Engineer: The target is a thioredoxin domain-containing protein from Sporolactobacillus.

Target sequence: MPDLSAATHWINQKTGREQLLGAPALIHFWSIHCSKCKKSFPVVASIREKYKGRLNVVAVHMPLSSADLDVRDVAQTAAQYALTEPMLIDNTHQIADQFSNRFVPAYYLFAPDGHLIEYHMGERGVYRIAKTIDALFHL

Starting minibinder: SKILKLMKALVKKYKKKLSKEEQKELKKAMKYAEKAMKKGGKEAEEAIDDLQHMAKQMEHFFGN

In silico complex, binder last:
Amino acid sequence: MPDLSAATHWINQKTGREQLLGAPALIHFWSIHCSKCKKSFPVVASIREKYKGRLNVVAVHMPLSSADLDVRDVAQTAAQYALTEPMLIDNTHQIADQFSNRFVPAYYLFAPDGHLIEYHMGERGVYRIAKTIDALFHL
Amino acid sequence: SKILKLMKALVKKYKKKLSKEEQKELKKAMKYAEKAMKKGGKEAEEAIDDLQHMAKQMEHFFGN
Repeated sequence: MPDLSAATHWINQKTGREQLLGAPALIHFWSIHCSKCKKSFPVVASIREKYKGRLNVVAVHMPLSSADLDVRDVAQTAAQYALTEPMLIDNTHQIADQFSNRFVPAYYLFAPDGHLIEYHMGERGVYRIAKTIDALFHL
Repeated sequence: SKILKLMKALVKKYKKKLSKEEQKELKKAMKYAEKAMKKGGKEAEEAIDDLQHMAKQMEHFFGN
């Protein structure tokens, strides 16, 4: 699991790799003008609620253009879609570079020891990562 | 179809810049879209739109 300390800003709650270790973690990438990301948020919310207290969920806002840099606009949009998890703002792309992430939406599932279990991208990727998370907790 | 041909061309064009995992995910999306297009309807429309979104992102990150 990459270190999250290069985040430009945090919304809702600040967190980091040390706080996330010891439980599975879903880290998902989105951007403010990405309609496909927003369509996946109900599935992310379902996972967050279903596994609250057992799964860490963290959002990464990754700007795709200069229009995506305003932290207040990102925070307002996150509130509209009920993104209540810790959310980092990656305006420098330093976090995206550490993950080698170029696409949104994207989903990274980490084990409690911090190793990557699965990566998926695209709107359909949210259903694949949700299936793996369900399997982790129903075994 | 026109979007599937475009996607195949873009994946080939940017093969050296795409990670192995990104290539696998793009191929999954293309296979899903091919099946969805045979069924038609809303599922086909959404799959085409999803491929168009991925194509725009490839051009954004690699097209300069």

Analyst: All structures and outcomes here are predictions, not experimental measurements.

Engineer: The first round combines E22Y and K28F in the binder's helix 2 with F62L in helix 3. What happens?

Analyst: The modelled interaction gets weaker. Originally, Glu22 forms a salt bridge with target Arg102, Phe62 rests against that arginine, and Lys28 only grazes the target. The variant cannot be placed reliably, and no single substitution can be blamed.

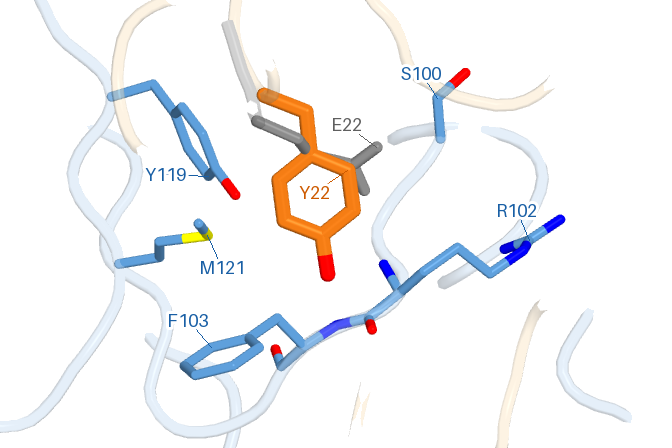
E22Y near target Arg102, Phe103 and Tyr119, with the old side chain gray, the new one orange and target residues blue. These views use one predicted model apiece and draw its polar contacts as dashes; the text counts only contacts that most of the models share.

Engineer: What about E22Q and K28E, with E46D in helix 3?

Analyst: Together they are expected to enhance affinity, and all three carry forward. Gln22 gives up the salt bridge but hydrogen-bonds to the target's Ser100 backbone and lies against Phe103 and Tyr119. Glu28 and Asp46 make little or no contact, and binder Lys17 loses its backbone hydrogen bond to target Arg102. Gln22 may contribute, but its effect is not isolated.

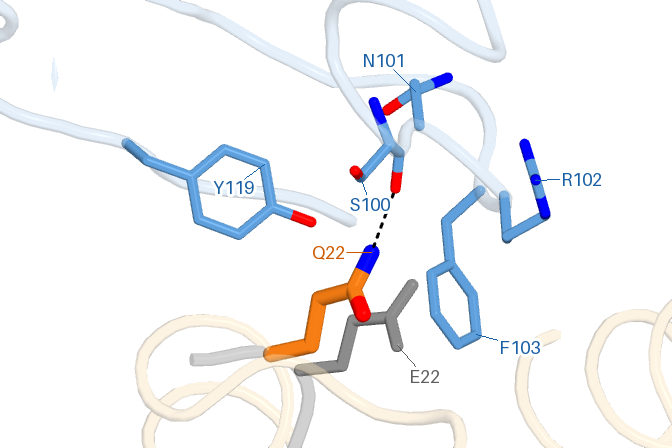
E22Q beside target Ser100, Arg102, Phe103 and Tyr119.

Engineer: From that design, how does Q22I fare?

Analyst: Predicted affinity falls. Isoleucine still meets target Phe103 and Tyr119, but its side chain cannot hydrogen-bond to Ser100. That loss seems to outweigh a new contact between binder Met54 and target Met121.

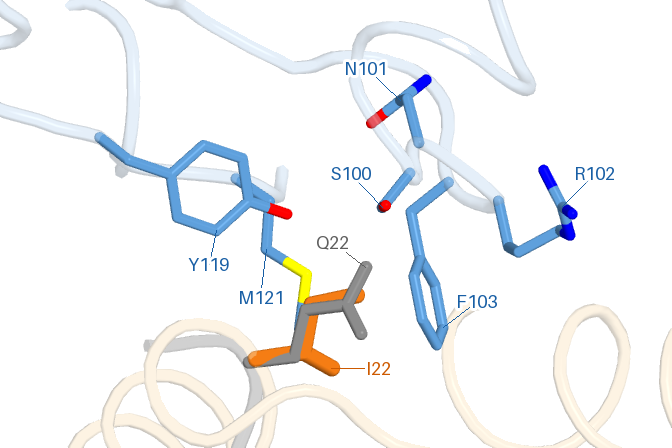
Q22I with target Ser100, Phe103 and Tyr119.

Engineer: And Q22F?

Analyst: The modelled interaction gets much weaker, with no dependable bound arrangement. Phenylalanine also lacks glutamine's hydrogen-bonding amide, and its ring may be too bulky beside the target's aromatic residues.

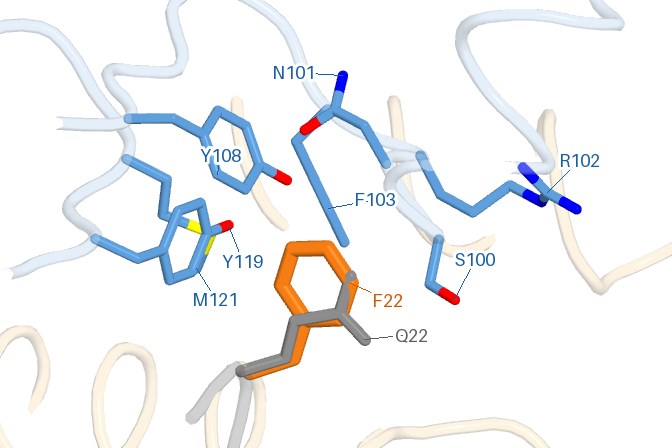
Q22F among target Ser100, Phe103, Tyr108 and Tyr119.

Engineer: What does F62E do at the end of helix 3?

Analyst: It is expected to reduce affinity. Phe62 leans on target Arg102, whereas glutamate finds no lasting partner despite its complementary charge. Contacts appear elsewhere, but binder His60 and Phe61 both let go of target Leu64, and Phe61 also leaves target Met62. The ring probably helps seat this end of the helix.

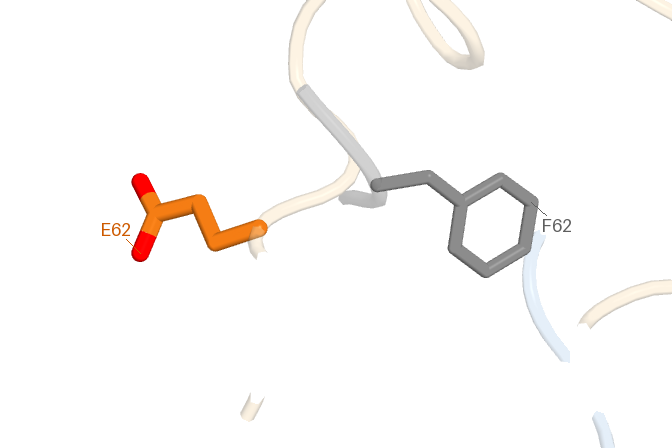
F62E, with the old binder overlaid on the new pose and no target residue close enough to draw.

Engineer: Suppose L26F in helix 2 comes with D49L and Q57M in helix 3.

Analyst: Predicted binding weakens sharply. In the best design so far, Leu26 touches target Phe103 and Met121, Asp49 pairs with target Lys36, and Gln57 hydrogen-bonds to the target's Val104 backbone. The variant has no trustworthy placement; the lost polar groups or the added bulk could be responsible.

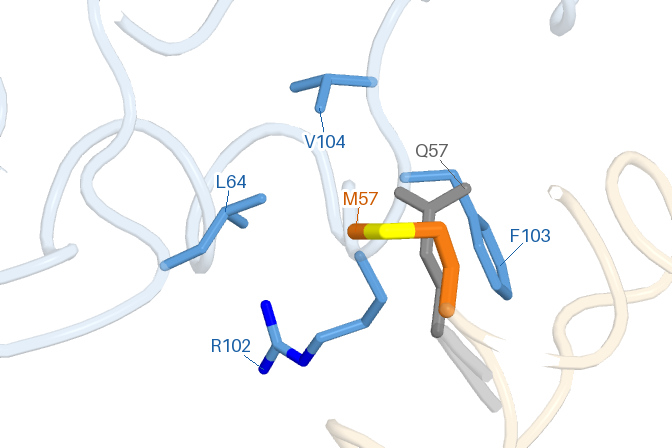
Q57M near target Leu64, Phe103 and Val104.

Engineer: How about Y32W in helix 2?

Analyst: The modelled interaction gets weaker. Either ring lies against target Arg124, so the contacts do not explain the preference for tyrosine.

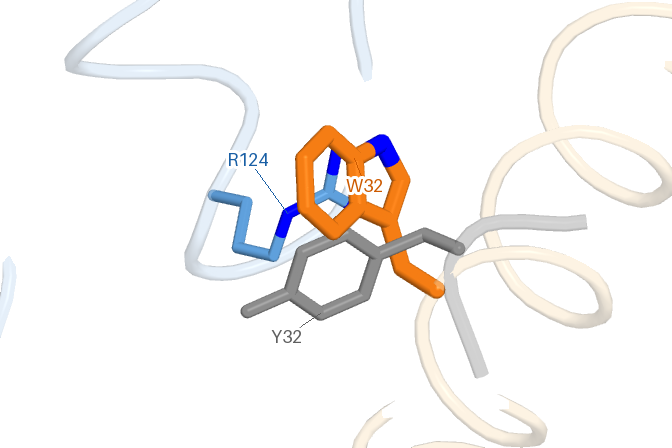
Y32W beside target Arg124.

Engineer: What comes of E25N, in the same helix?

Analyst: Lower affinity is expected. Glu25 sits along the target strand from Tyr119 to Met121, hydrogen-bonds to His120 and the Met121 backbone, and forms a salt bridge with Arg128. The shorter, neutral asparagine keeps the backbone bond but loses His120 and Arg128. Binder Glu28 picks up that arginine, apparently without making up the difference.

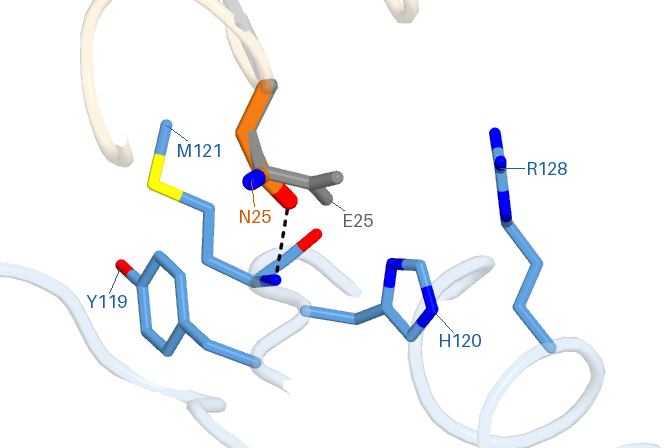
E25N with target Tyr119, His120, Met121 and Arg128.

Engineer: The next round puts L26R and E28W in helix 2 and M58R in helix 3. The result?

Analyst: The modelled interaction becomes far weaker, and the binder's position is uncertain. Leu26 and Met58 both contact target Phe103 beforehand, while Glu28 just brushes target Arg128. Charged arginines plausibly suit that hydrophobic patch poorly, though the tryptophan may also matter.

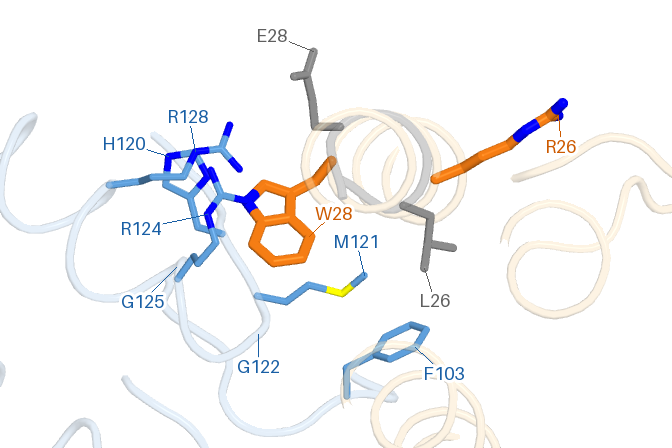
E28W and L26R, overlaid on the earlier design's pose, near target Phe103, Met121 and Arg128.

Engineer: And E25T, with D49E and M54Y in helix 3?

Analyst: This set is expected to reduce affinity greatly. Glu49 preserves the salt bridge to target Lys36. Where Met54 hardly reaches the target, Tyr54 engages Phe103, Met121 and Gly122 and hydrogen-bonds to the Met121 backbone. Thr25, however, only touches target Met121 and loses all of glutamate's polar contacts, a likely cause that this round cannot isolate.

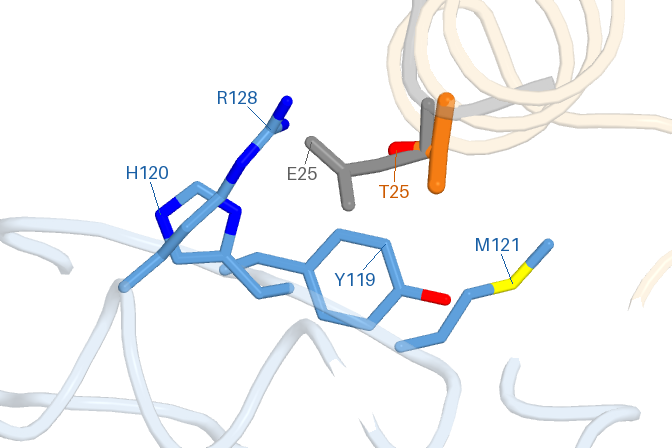
E25T alongside target Tyr119, His120, Met121 and Arg128.

Engineer: What about D50Y alone, in helix 3?

Analyst: Predicted affinity drops steeply. Asp50 sits near target Glu123, another negative charge. Tyrosine removes that pairing and settles against the target from Gly122 to Arg124. That looks favorable, so the contacts leave the loss unexplained.

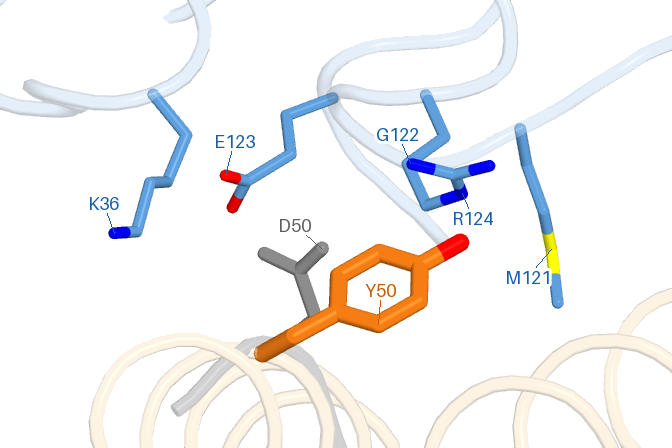
D50Y near target Gly122, Glu123 and Arg124.

Engineer: Back in helix 2, how does E25F do?

Analyst: The modelled interaction gets much weaker. The ring meets target Phe103, Met121 and Gly122, but glutamate's hydrogen bonds and salt bridge are gone. The binder shifts, pulling Leu18 off target Phe103, Gln22 off Tyr119 and Leu26 off Met121. This suggests that Glu25 helps hold the binder in register.

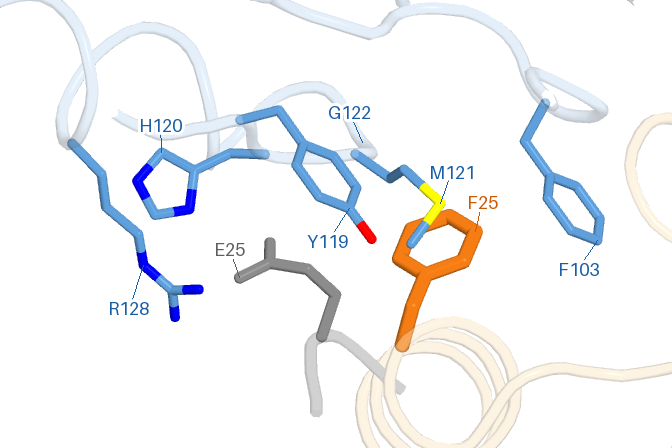
E25F among target Phe103, Met121, Gly122 and Arg128.

Engineer: What if E21I and L26H in helix 2 accompany D50Y?

Analyst: A large loss of affinity is predicted, and no convincing complex emerges. Beforehand, Glu21 rests on target Tyr119, and Leu26 on target Phe103 and Met121. Histidine is more polar than leucine, but D50Y is already damaging alone, so the other two cannot be judged.

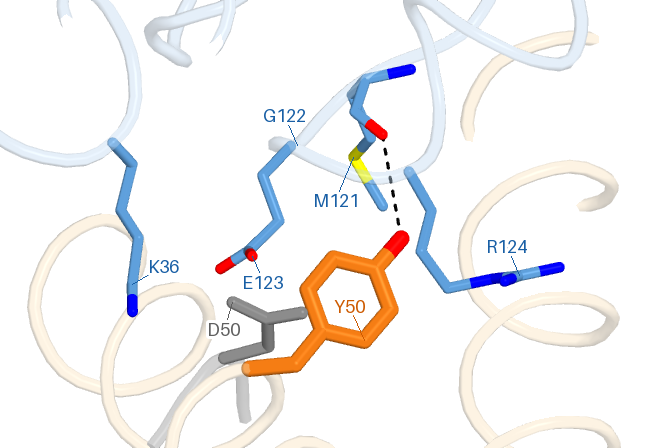
D50Y with target Lys36, Glu123 and Arg124.

Engineer: And E21L by itself?

Analyst: The modelled interaction gets stronger, so Leu21 joins the best design so far. Both side chains lie against target Tyr119. A nonpolar leucine probably suits that aromatic ring better than a charged glutamate with no salt bridge to the target.

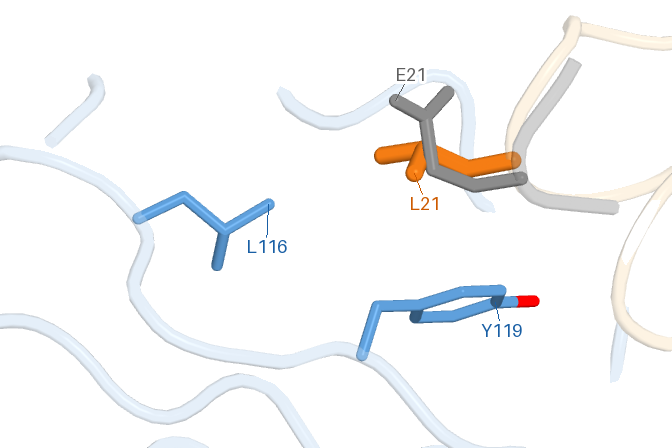
E21L beside target Leu116 and Tyr119.

Engineer: One helical turn along, what does E25L do?

Analyst: It is expected to reduce affinity severely, and the binder has no reliable placement. Leucine cannot reproduce glutamate's polar bonds to target His120, Met121 and Arg128, which fits the losses in every other variant at this position.

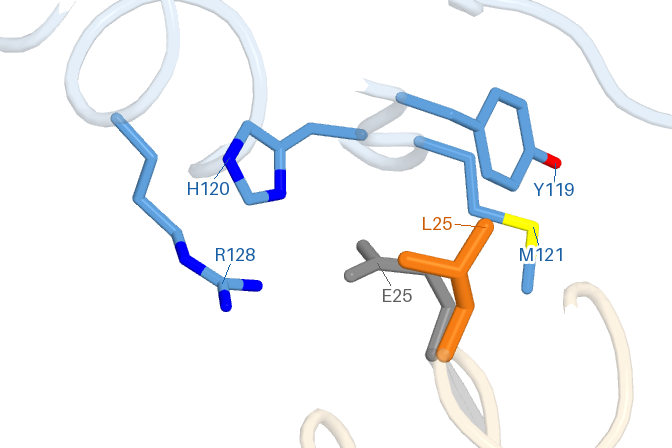
E25L, overlaid on the earlier design's pose, with target His120, Met121 and Arg128.

Engineer: How about S19T, in the loop before helix 2?

Analyst: It is expected to enhance affinity, and it is kept. Ser19 has no persistent contact, and threonine only skims target Ser100. The extra methyl might steady the loop, but the contacts offer little explanation.

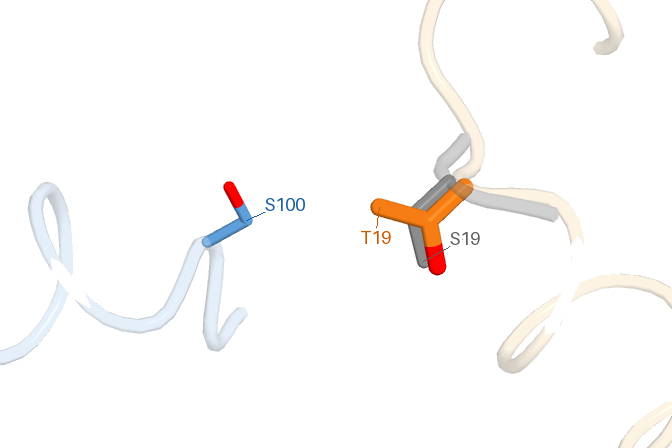
S19T near target Ser100.

Engineer: What follows from H60I in helix 3?

Analyst: Predicted affinity is essentially unchanged, so His60 stays. Histidine hydrogen-bonds to the target's Leu64 backbone, while isoleucine scarcely reaches that residue. The bond appears dispensable.

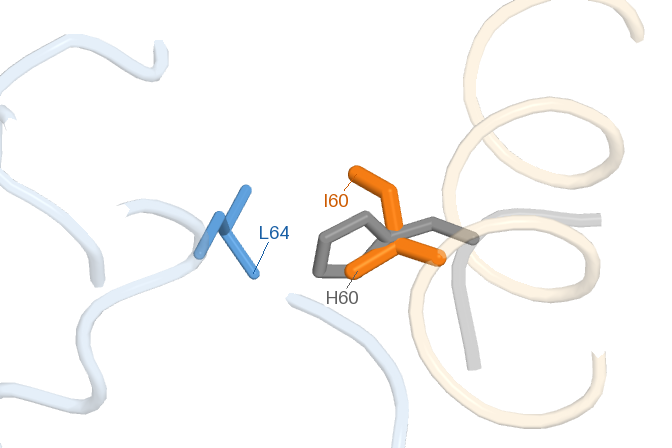
H60I beside target Leu64.

Engineer: And G63A, in the binder's tail?

Analyst: The modelled interaction holds about level, and Gly63 remains. Neither residue has a steady target contact, so the added methyl presumably has little to act on.

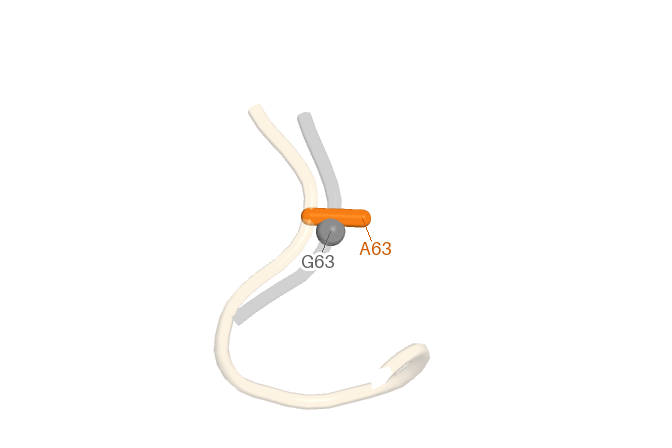
G63A, with no target residue close enough to draw.

Engineer: Which design is best overall?

Analyst: The one carrying S19T, E21L, E22Q, K28E and E46D. Its modelled interaction is far stronger than the starting design's, and its interface is predicted with confidence.

Final sequence: SKILKLMKALVKKYKKKLTKLQQKELKEAMKYAEKAMKKGGKEAEDAIDDLQHMAKQMEHFFGN

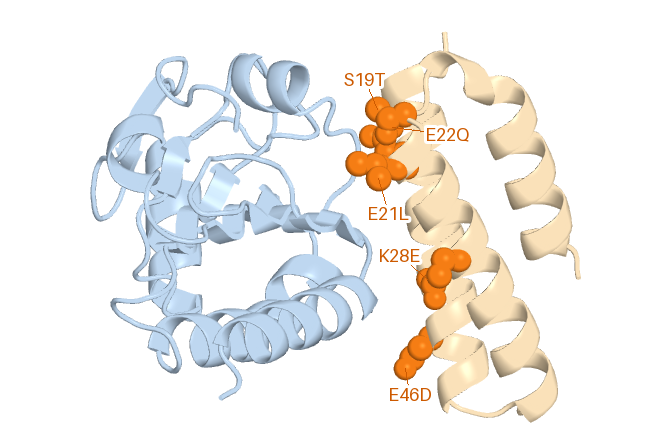
The whole final complex, with the target pale blue, the binder pale orange and side chains that differ from the start as orange spheres.

Engineer: What does this target want from a binder?

Analyst: The predictions favor well-placed polar groups around a hydrophobic patch formed by target Phe103, Tyr119 and Met121. In helix 2, that means glutamate at 25 to reach target His120, Arg128 and the Met121 backbone, glutamine at 22 for the Ser100 backbone, and leucine at 21 against Tyr119. The binder also does better with Thr19, Tyr32, Asp50 and Phe62 than with the alternatives tried.

Other contacts are modelled but not tested singly. Binder Leu18, Leu26 and Met58 cover the hydrophobic patch, and Phe61 nestles among target Met62, Leu64, His93 and Arg102. Binder Glu28 pairs with target Arg124 and Arg128, Asp49 with Lys36, and Gln57 with the Val104 backbone.

The predictions disfavor hydrophobic replacements at 22 or 25, a shorter neutral residue at 25, tryptophan at 32, tyrosine at 50 and glutamate at 62. Replacing Leu26 also looks risky, though that evidence comes only from combined substitutions.